The binder covered a mostly helical surface of a DUF6817 domain-containing protein from Rhodoferax sp., where hydrophobic side chains lay among histidines, charged residues and short loops. All structures and binding effects described here came from computation, not experiment.

Target sequence: MLDTLARSAIDPAHTAFLQQRGTRQTAHSGHTLWAHLTGVHQILVRWGAARPLQLAGLFHSVYGTQVFATASVAKTERASVIRLIGEPAETLVWLFAHLQRPTLFETSLRSGHFVWPHIAGLPPLQSTDHPSLLQSELLALECANLVEQRTLYKFPHLSRHAQVIGMLDADGFSV

The starting binder had 65 residues and three helices: EEEVEELFKEVKKIIKEKPNISAPSILIFALDRFDRDKFEDGKLSEETLEKYKKVLKFILKELNS

Predicted complex (target, then binder):
């Protein structure tokens, strides 16, 4: 467990940014928002996620704290996040903040229909029979999120996908 | 068999075109196209698990090449 945290060091600039934006205060008032974010990051590292998805795990709640206080703040906030983690990671974080999860993800997997609502500033996330690559990234992110929160058992289809993804665990990679 | 081969060709092309694709992401993409309907109430049949392992091994090989 602790050795997993050492395998992919978190950039001090990312730590500073997230702590300045409330994760430290939220973490001190509840069970550690910072611990949740780093936990999701570590799960994704263990699964062999590439850097953009790892960073999306670390930053996945950044827009859920103060993003919509004003419209001008939301635009400025995205630019700052993009500079820190890159556009590929930030796109995942932005979409993750605006999709009705986990329900949309679970029902999409159950039905086999991946027609997702339009998110402003991005093309529609639509695939009629199977998840697109982008939707698959978001599904992986939600699986890691629910594993860390210990709520995955409530969602059978996400659970089955996480079970198969779990075969990618870091011990599997060392072989 | 030809469905598996077509899937593997698509996965190989994606990995070549998107070097930043994550293992769990391409795995979900591939497995859903391979056999989504074999998931029943939290159980994976032994046959389905063997097919998933084949896809998993292929993906890991391509990601490490």
């Amino acid at each position: 467990m602790l050795d997993t945290l050492a395998r992919s060091a978190i950039d001090p600039a990312h730590t500073a940014f997230l702590q300045q934006r409330g994760t430290r205060q939220t973490a001190h008032s509840g069970h550690t928002l910072w611990a949740h974010l780093t936990g999701v990051h570590q799960i994704l590292v263990r699964w062999g996620a590439a850097r953009p998805l790892q960073l999306a795990g670390l930053f996945h709640s950044v827009y859920g704290t103060q993003v919509f206080a004003t419209a001008s703040v939301a635009k400025t906030e995205r630019a700052s996040v993009i500079r820190l983690i890159g556009e590929p990671a930030e796109t995942l974080v932005w979409l993750f903040a605006h999709l009705q999860r986990p329900t949309l993800f679970e029902t999409s997997l159950r039905s086999g229909h991946f027609v997702w609502p339009h998110i402003a500033g991005l093309p529609p996330l639509q695939s009629t029979d199977h998840p697109s690559l982008l939707q698959s990234e978001l599904l992986a992110l939600e699986c890691a999120n629910l594993v860390e929160q210990r709520t995955l058992y409530k969602f059978p289809h996400l659970s089955r996908h996480a079970q198969v993804i779990g075969m990618l665990d870091a011990d599997g990679f060392s072989v | 068999e030809e469905e598996v081969e077509e899937l593997f060709k698509e996965v190989k092309k994606i990995i070549k075109e998107k070097p930043n694709i994550s293992a769990p992401s391409i795995l979900i993409f591939a497995l859903d196209r391979f056999d989504r309907d074999k998931f029943e109430d939290g159980k994976l049949s032994e046959e389905t698990l063997e097919k998933y392992k084949k896809v998993l091994k292929f993906i890991l090989k391509e990601l490490n090449s």

Each round mutated the incumbent, the best binder up to that point.

## Round 1

Ser22Lys + Pro24Phe + Asp32Ser changed the binder's second helix and the loop before it. Ser22 had hydrogen-bonded to the backbone of target Ala50, Pro24 had rested on target Trp47, Ala49 and Leu168, and Asp32 had bonded to target His130. The result was a large predicted loss. The binder docked differently, with Lys22 on target Leu109, Phe24 on target Ser132 and Ser32 disengaged. The bulkier residues probably did not fit the original site.

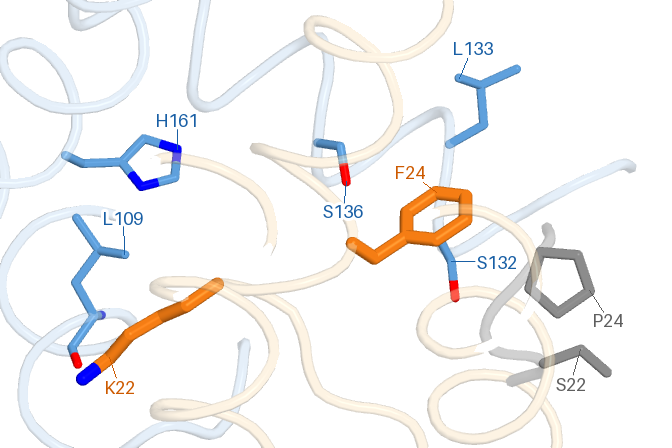
Pro24Phe and Ser22Lys near target Leu109 and Ser132, with the old binder overlaid on the new pose (old side chains gray, new orange, target residues blue). Each close-up shows one of several predicted models, with close polar atoms joined by dashes; the text follows the consensus of the predictions, so the two can differ.

## Round 2

Phe29Tyr + Phe39Ile + Lys57Glu came next. On the second helix, Phe29 had touched target Ser132 and Leu133, and Phe39 target Arg160 and His161; Lys57 had no lasting contact. Predicted binding was improved, and all three were carried forward. Tyr29 kept the same partners, Ile39 only grazed target His157 and Arg160, and Glu57 stayed free. These contacts did not explain the gain.

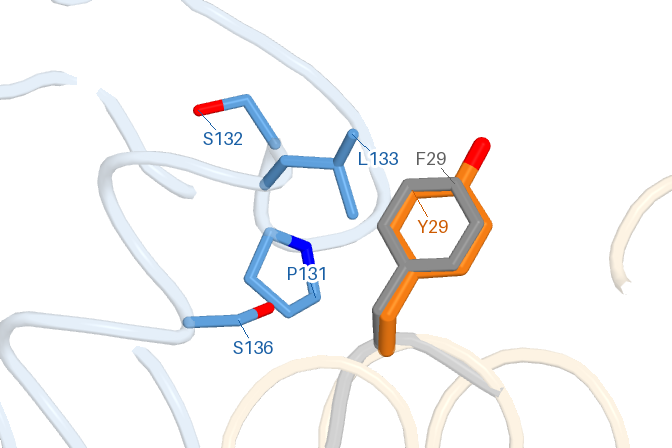
Phe29Tyr beside target Pro131, Ser132 and Leu133.

## Round 3

Asp32Asn removed a charge from a side chain that had bonded to target His130 and touched Pro131. Predicted affinity increased, making this the incumbent. Asn32 stayed on target Pro131 but hydrogen-bonded to His161, while binder Arg36 gained a bond to the backbone of target Arg110. A neutral amide, able to donate and accept hydrogen bonds, probably suited this partly hydrophobic spot better than a carboxylate.

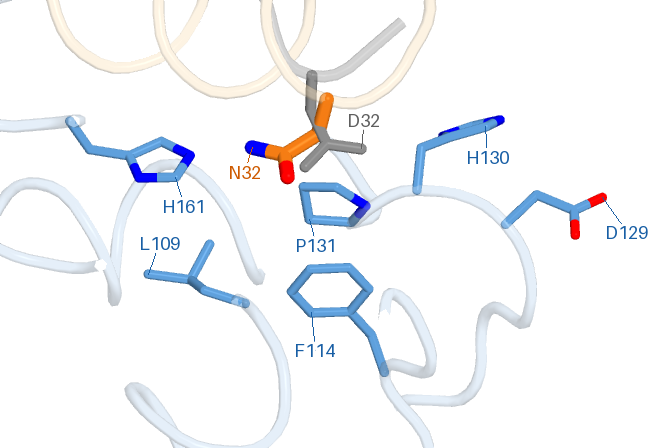
Asp32Asn among target His130, Pro131 and His161.

## Round 4

In Lys18Asn + Asp41Lys + Tyr52Met, loop residues Lys18 and Asp41 had respectively touched target Leu133 and brushed His157, while Tyr52, on the third helix, had leaned on target Val164. Predicted binding was reduced. Met52 still reached target Val164, but Asn18 made little contact and Lys41 nothing steady. The backbone bond from binder Gly42 to target Arg160 also disappeared, which may have contributed.

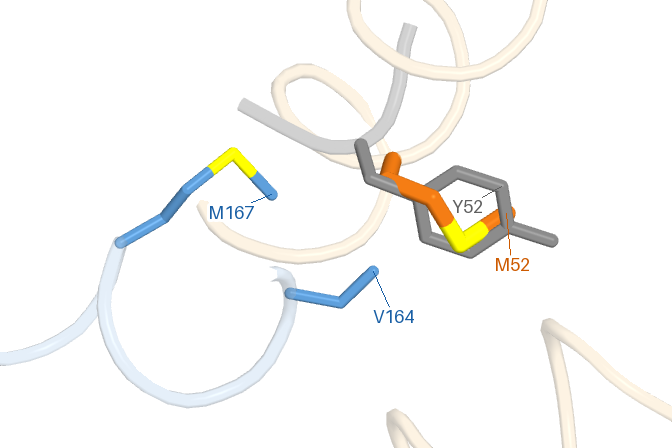
Tyr52Met next to target Val164 and Met167.

## Round 5

Asn32Asp + Asp37Asn + Ile39Phe restored two starting residues and altered the non-contacting Asp37. Asn32 had bonded to target His161, and Ile39 had skimmed target His157, Arg160 and His161. A predicted loss followed. Asp32 switched back to target His130, Asn37 stayed free and Phe39 remained marginal. This agreed with round 3, although the reversal at 32 was not isolated.

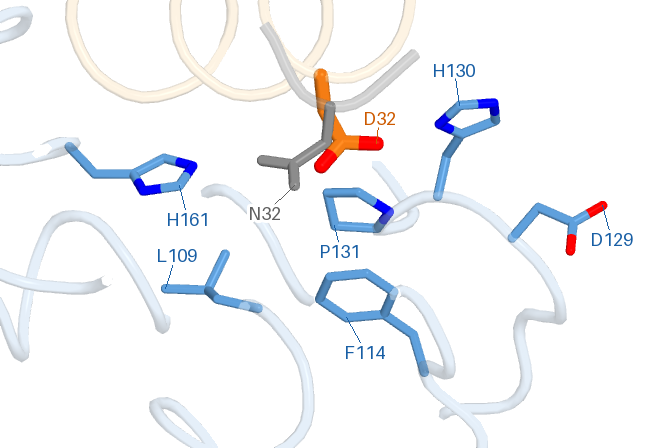
Asn32Asp with target His130, Pro131 and His161.

## Round 6

Ser25Leu enlarged a residue early in the second helix that had sat against target Ser136 and Glu137. Predicted affinity decreased sharply, and no reliable binding mode emerged. Leucine was probably too bulky and nonpolar for this close approach to a charged surface.

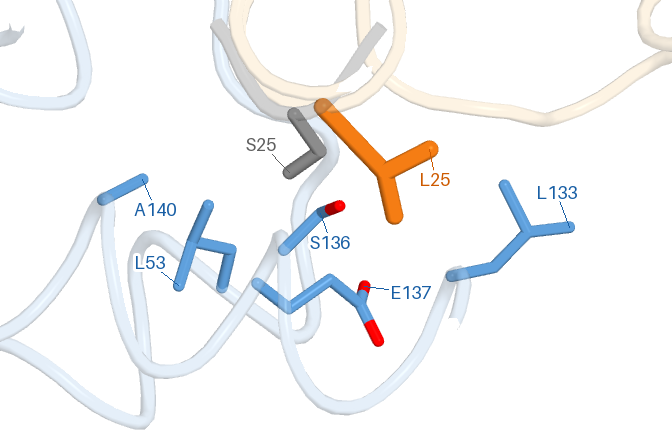
Ser25Leu near target Ser136, Glu137 and Ala140.

## Round 7

Ile21Lys + Leu27Phe + Arg36Asn replaced Ile21, which had touched target Glu137, Leu27, which had covered target Val164 and Leu168, and Arg36, which had hydrogen-bonded to the backbone of target Leu109, Arg110 and Ser111. The predicted loss was large. Lys21 merely brushed target Ala50, Phe27 lay on target Val164 and Ile165, and Asn36 held nothing. Losing arginine's reach was one plausible cause.

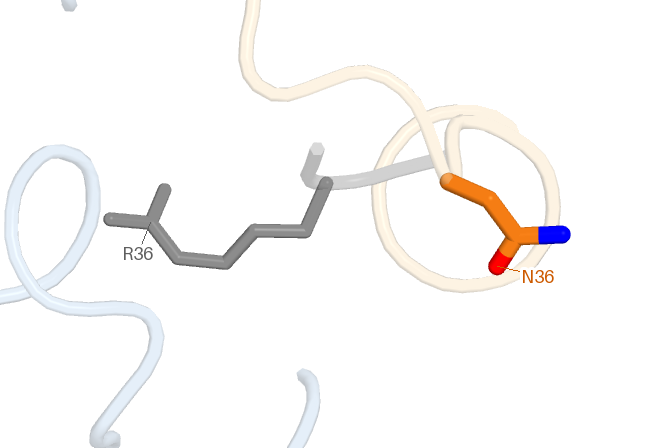
Arg36Asn with the old binder overlaid on the new pose and no target residue close enough to draw.

## Round 8

Asn32Ile + Leu49Ser + Tyr52Trp altered the residue bonded to target His161 and two third-helix residues, Leu49 on target Gln163 and Tyr52 on target Val164. Predicted binding was greatly reduced. Ile32 nestled among target Leu109, Phe114, Pro131 and His161, Ser49 grazed target Met167, and Trp52 stayed on target Val164. The added packing may not have repaid the lost hydrogen bond, though the other mutations could also have been responsible.

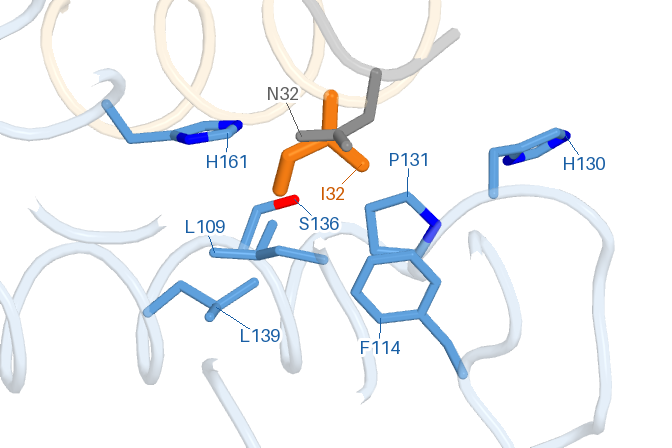
Asn32Ile among target Leu109, Phe114, Pro131 and His161.

## Round 9

Lys18Asn alone shortened the loop residue that had lain against target Leu133. Predicted binding was essentially unchanged, and the incumbent stayed. Asn18 scarcely reached that leucine, so the contact seemed dispensable. The loss in round 4 therefore more likely involved position 41 or 52.

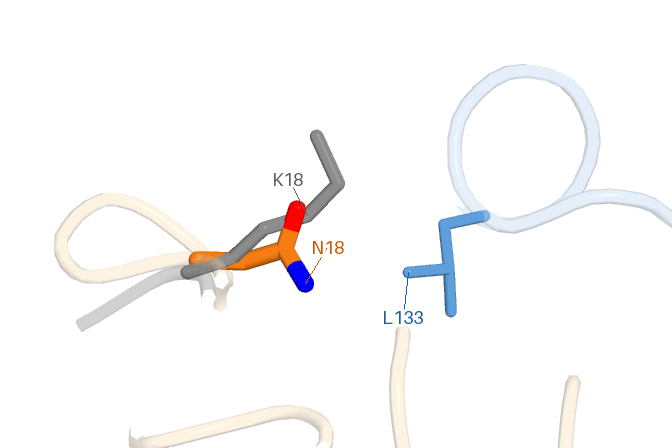
Lys18Asn beside target Leu133.

## Round 10

Leu56Tyr put a ring on the third helix, where leucine had met target Met167, Leu168 and Phe173. Predicted affinity held about level, and the mutation was not kept. Tyr56 touched target Leu168 and Asp169, while binder Ala23 and Pro24 lost contact with that leucine. New packing apparently offset what was given up.

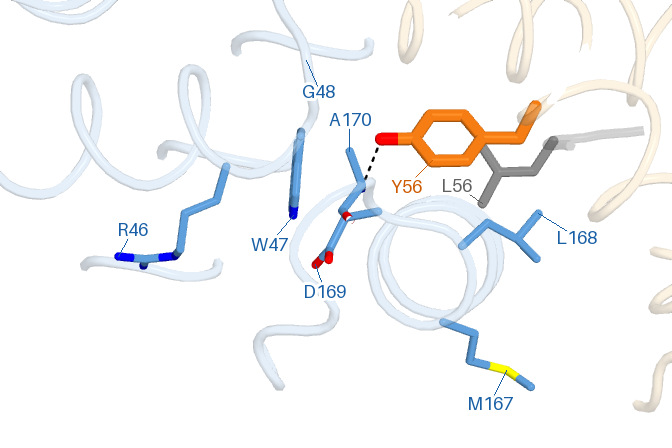
Leu56Tyr near target Met167, Leu168 and Asp169.

## Round 11

Ile28Thr changed the middle of the second helix, where isoleucine had filled the space between target Ser136, Leu139, Ala140, His161 and Ile165. It brought a large predicted loss. Thr28 gained a hydrogen bond to target His161 but no longer reached Ala140 or Ile165. The smaller, polar side chain probably left a hydrophobic pocket underfilled.

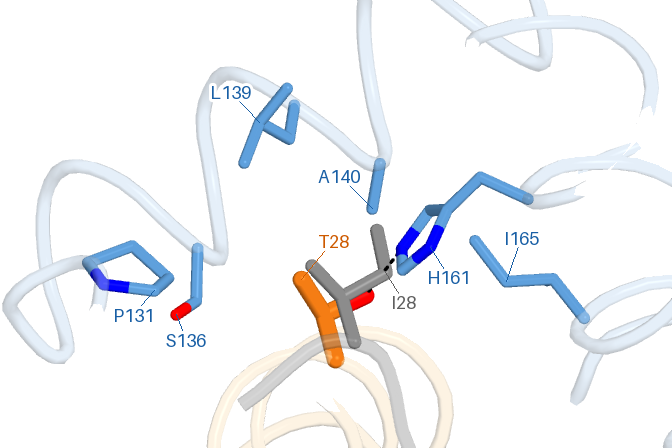
Ile28Thr among target Leu139, Ala140, His161 and Ile165.

## Round 12

Tyr29Leu + Ile39Leu swapped a ring lying on target His130 and Leu133, and a residue loosely touching target His157, Arg160 and His161. Predicted affinity decreased steeply. Leu29 retained only target Leu133, and Leu39 settled on target Arg160. A broad aromatic face at 29 may have mattered, but neither mutation was tested alone.

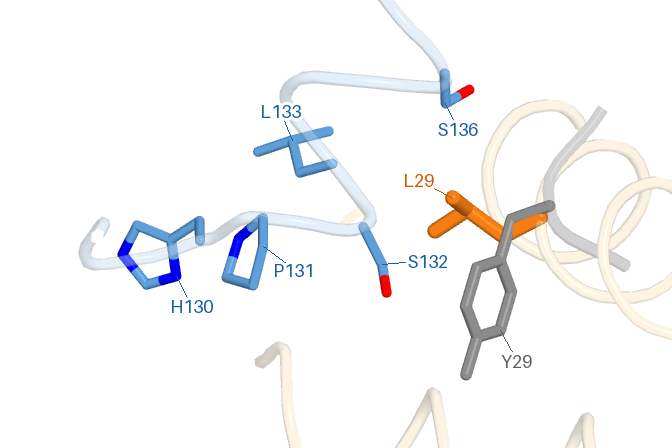
Tyr29Leu next to target His130 and Leu133.

## Round 13

Ala23Val + Ser25His + Ile39Thr targeted Ala23, which had touched target Leu168, Ser25, which had faced target Ser136 and Glu137, and the peripheral Ile39. Predicted binding was strongly reduced, with no dependable placement of the binder. Crowding at 25 would fit round 6, though valine at 23 or threonine at 39 could have added to it.

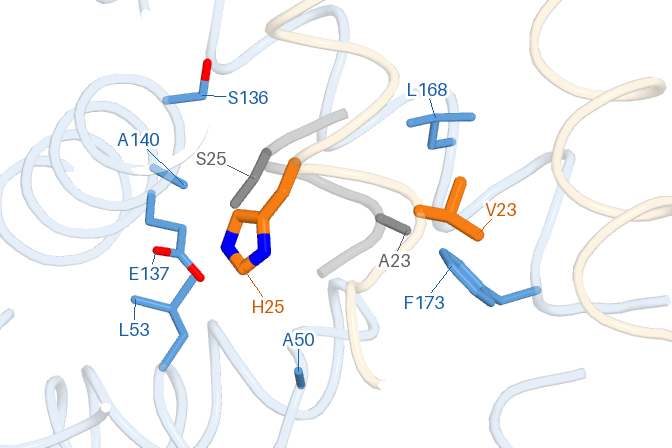
Ser25His and Ala23Val near target Ser136, Glu137 and Leu168.

## Round 14

Ser25Leu + Ile28Lys + Tyr29Phe altered the serine by target Glu137, the isoleucine in the pocket around target Leu139, and the ring on target His130 and Leu133. Another large predicted loss resulted, and the complex could not be modelled with confidence. Ser25Leu had done as much alone, so little was learned about the others, although burying lysine would be expected to be costly.

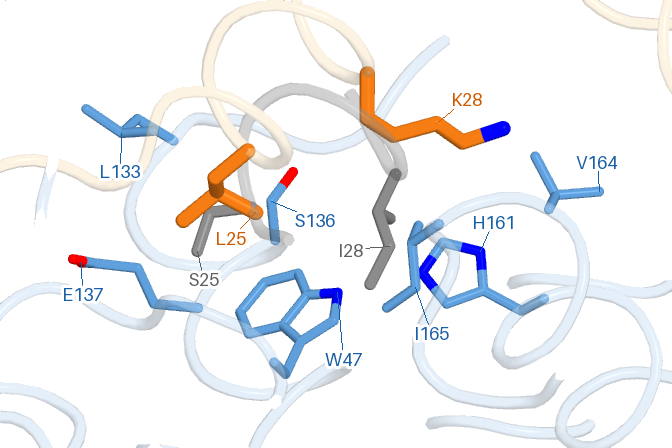
Ser25Leu and Ile28Lys near target Glu137, His161 and Ile165.

## Round 15

Ile39Ser shrank a residue late in the second helix that had only lightly touched target His157, Arg160 and His161. Predicted affinity decreased. Ser39 still brushed the first two, while binder Leu31 lost target His161. Isoleucine may have supported neighbouring packing, since its own contacts explained little.

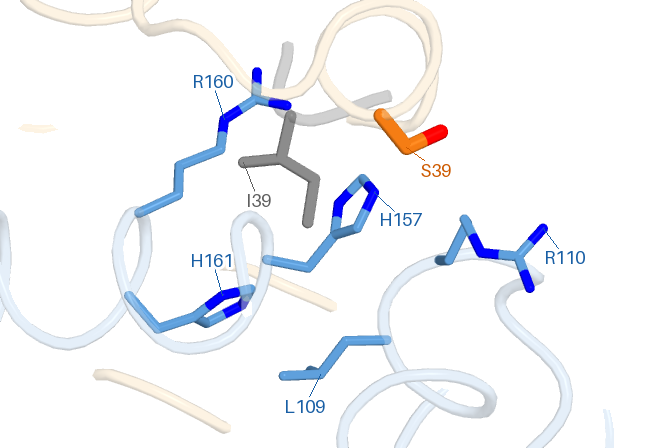
Ile39Ser near target His157, Arg160 and His161.

## Round 16

Arg36Leu replaced the side chain that had bonded to the target backbone from Leu109 to Ser111 and touched Gly112. Predicted binding was much reduced. Leu36 found no stable partner, like Asn36 in round 7. That stretch of backbone apparently called for a long hydrogen-bond donor.

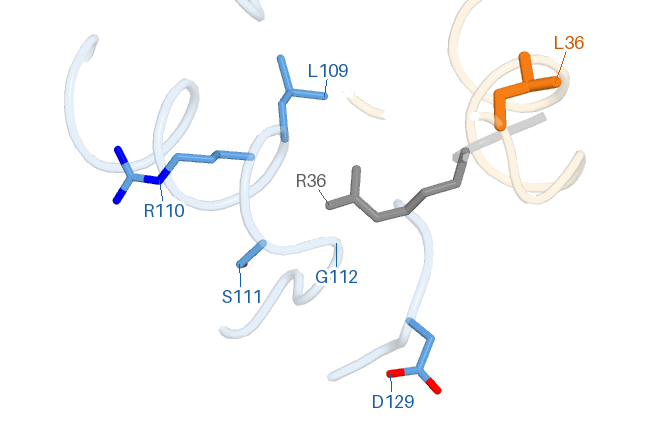
Arg36Leu opposite target Leu109, Arg110, Ser111 and Gly112.

## Round 17

Ser22Met + Pro24Met + Gly42Thr removed the serine bonded to target Ala50, the proline on target Trp47, Ala49, Ile165 and Leu168, and the loop glycine whose backbone had bonded to target Arg160. The outcome was a heavy predicted loss. The binder shifted, with Met22 on target Leu109, Arg160 and His161, Met24 grazing target Ser132 and Gln135, and Thr42 detached. As in round 1, larger residues at 22 and 24 probably disrupted the fit.

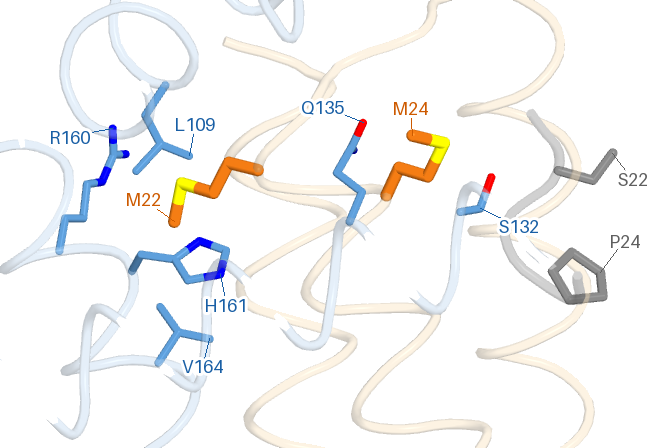
Ser22Met and Pro24Met near target Leu109, Ser132 and Arg160, with the old binder overlaid on the new pose.

## Round 18

Asp41Lys + Leu56Ala changed a loop residue that had brushed target His157 and the leucine on target Met167, Leu168 and Phe173. The pair gave a predicted gain and became the incumbent. Lys41 grazed target Arg160, Ala56 kept target Met167 and Leu168, and binder Pro24 newly reached target Ala140. Less bulk at 56 may have let the second helix settle closer, though neither mutation was isolated. Lys41's presence here made Tyr52Met the likelier cause in round 4.

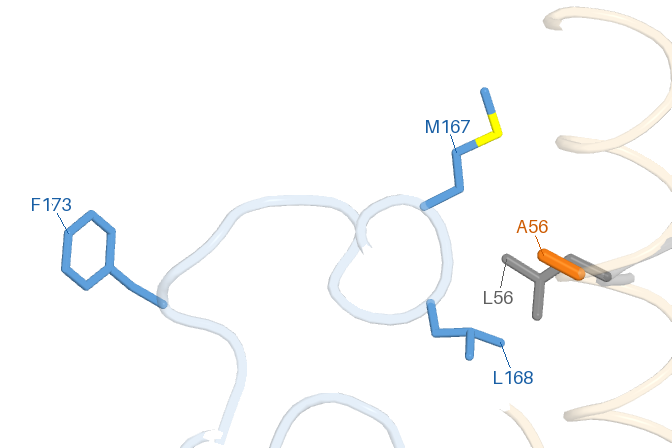
Leu56Ala beside target Met167, Leu168 and Phe173.

## Round 19

Pro24Gln + Tyr29Gly replaced the proline set against target Trp47, Ala140, Ile165 and Leu168, and the tyrosine on target His130 and Leu133. Predicted affinity decreased drastically, leaving no credible docked structure. Glutamine probably suited the hydrophobic patch poorly, while glycine removed a ring and could have weakened the helix.

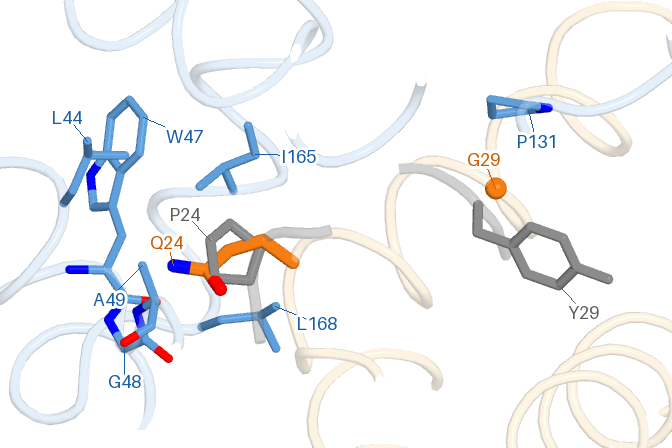
Pro24Gln and Tyr29Gly near target Trp47, Pro131 and Leu168.

## The final design

The round 18 design was the best overall, with a confidently modelled interface and predicted binding far above the start. It carried Phe29Tyr + Asp32Asn + Phe39Ile + Asp41Lys + Leu56Ala + Lys57Glu.

Final sequence: EEEVEELFKEVKKIIKEKPNISAPSILIYALNRFDRDKIEKGKLSEETLEKYKKVAEFILKELNS

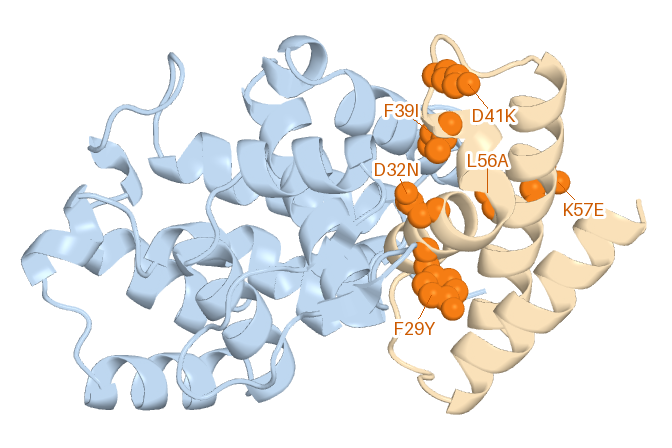
The whole final complex, with the target pale blue, the binder pale orange and side chains differing from the start as orange spheres.

## What the target wanted

The predictions favored an interface carried by the binder's second helix. Single mutations supported a small residue at 25 against target Ser136 and Glu137, hydrophobic Ile28 in the pocket by target Leu139, Ala140 and Ile165, neutral Asn32 bonded to target His161, and Arg36 reaching the target backbone around Arg110. At 39, isoleucine was preferred to serine.

Evidence from combined mutations was less certain, but favored Ser22 by target Ala50, Pro24 on target Trp47 and Leu168, and aromatic residues at 29 and 52, facing target Leu133 and Val164 respectively. Positions 18 and 56 were more tolerant, with alanine at 56 in the best design.

The changes to avoid, according to the predictions, were added bulk at 22, 24 or 25, a polar residue at 28, a negative charge at 32 and a shorter side chain at 36.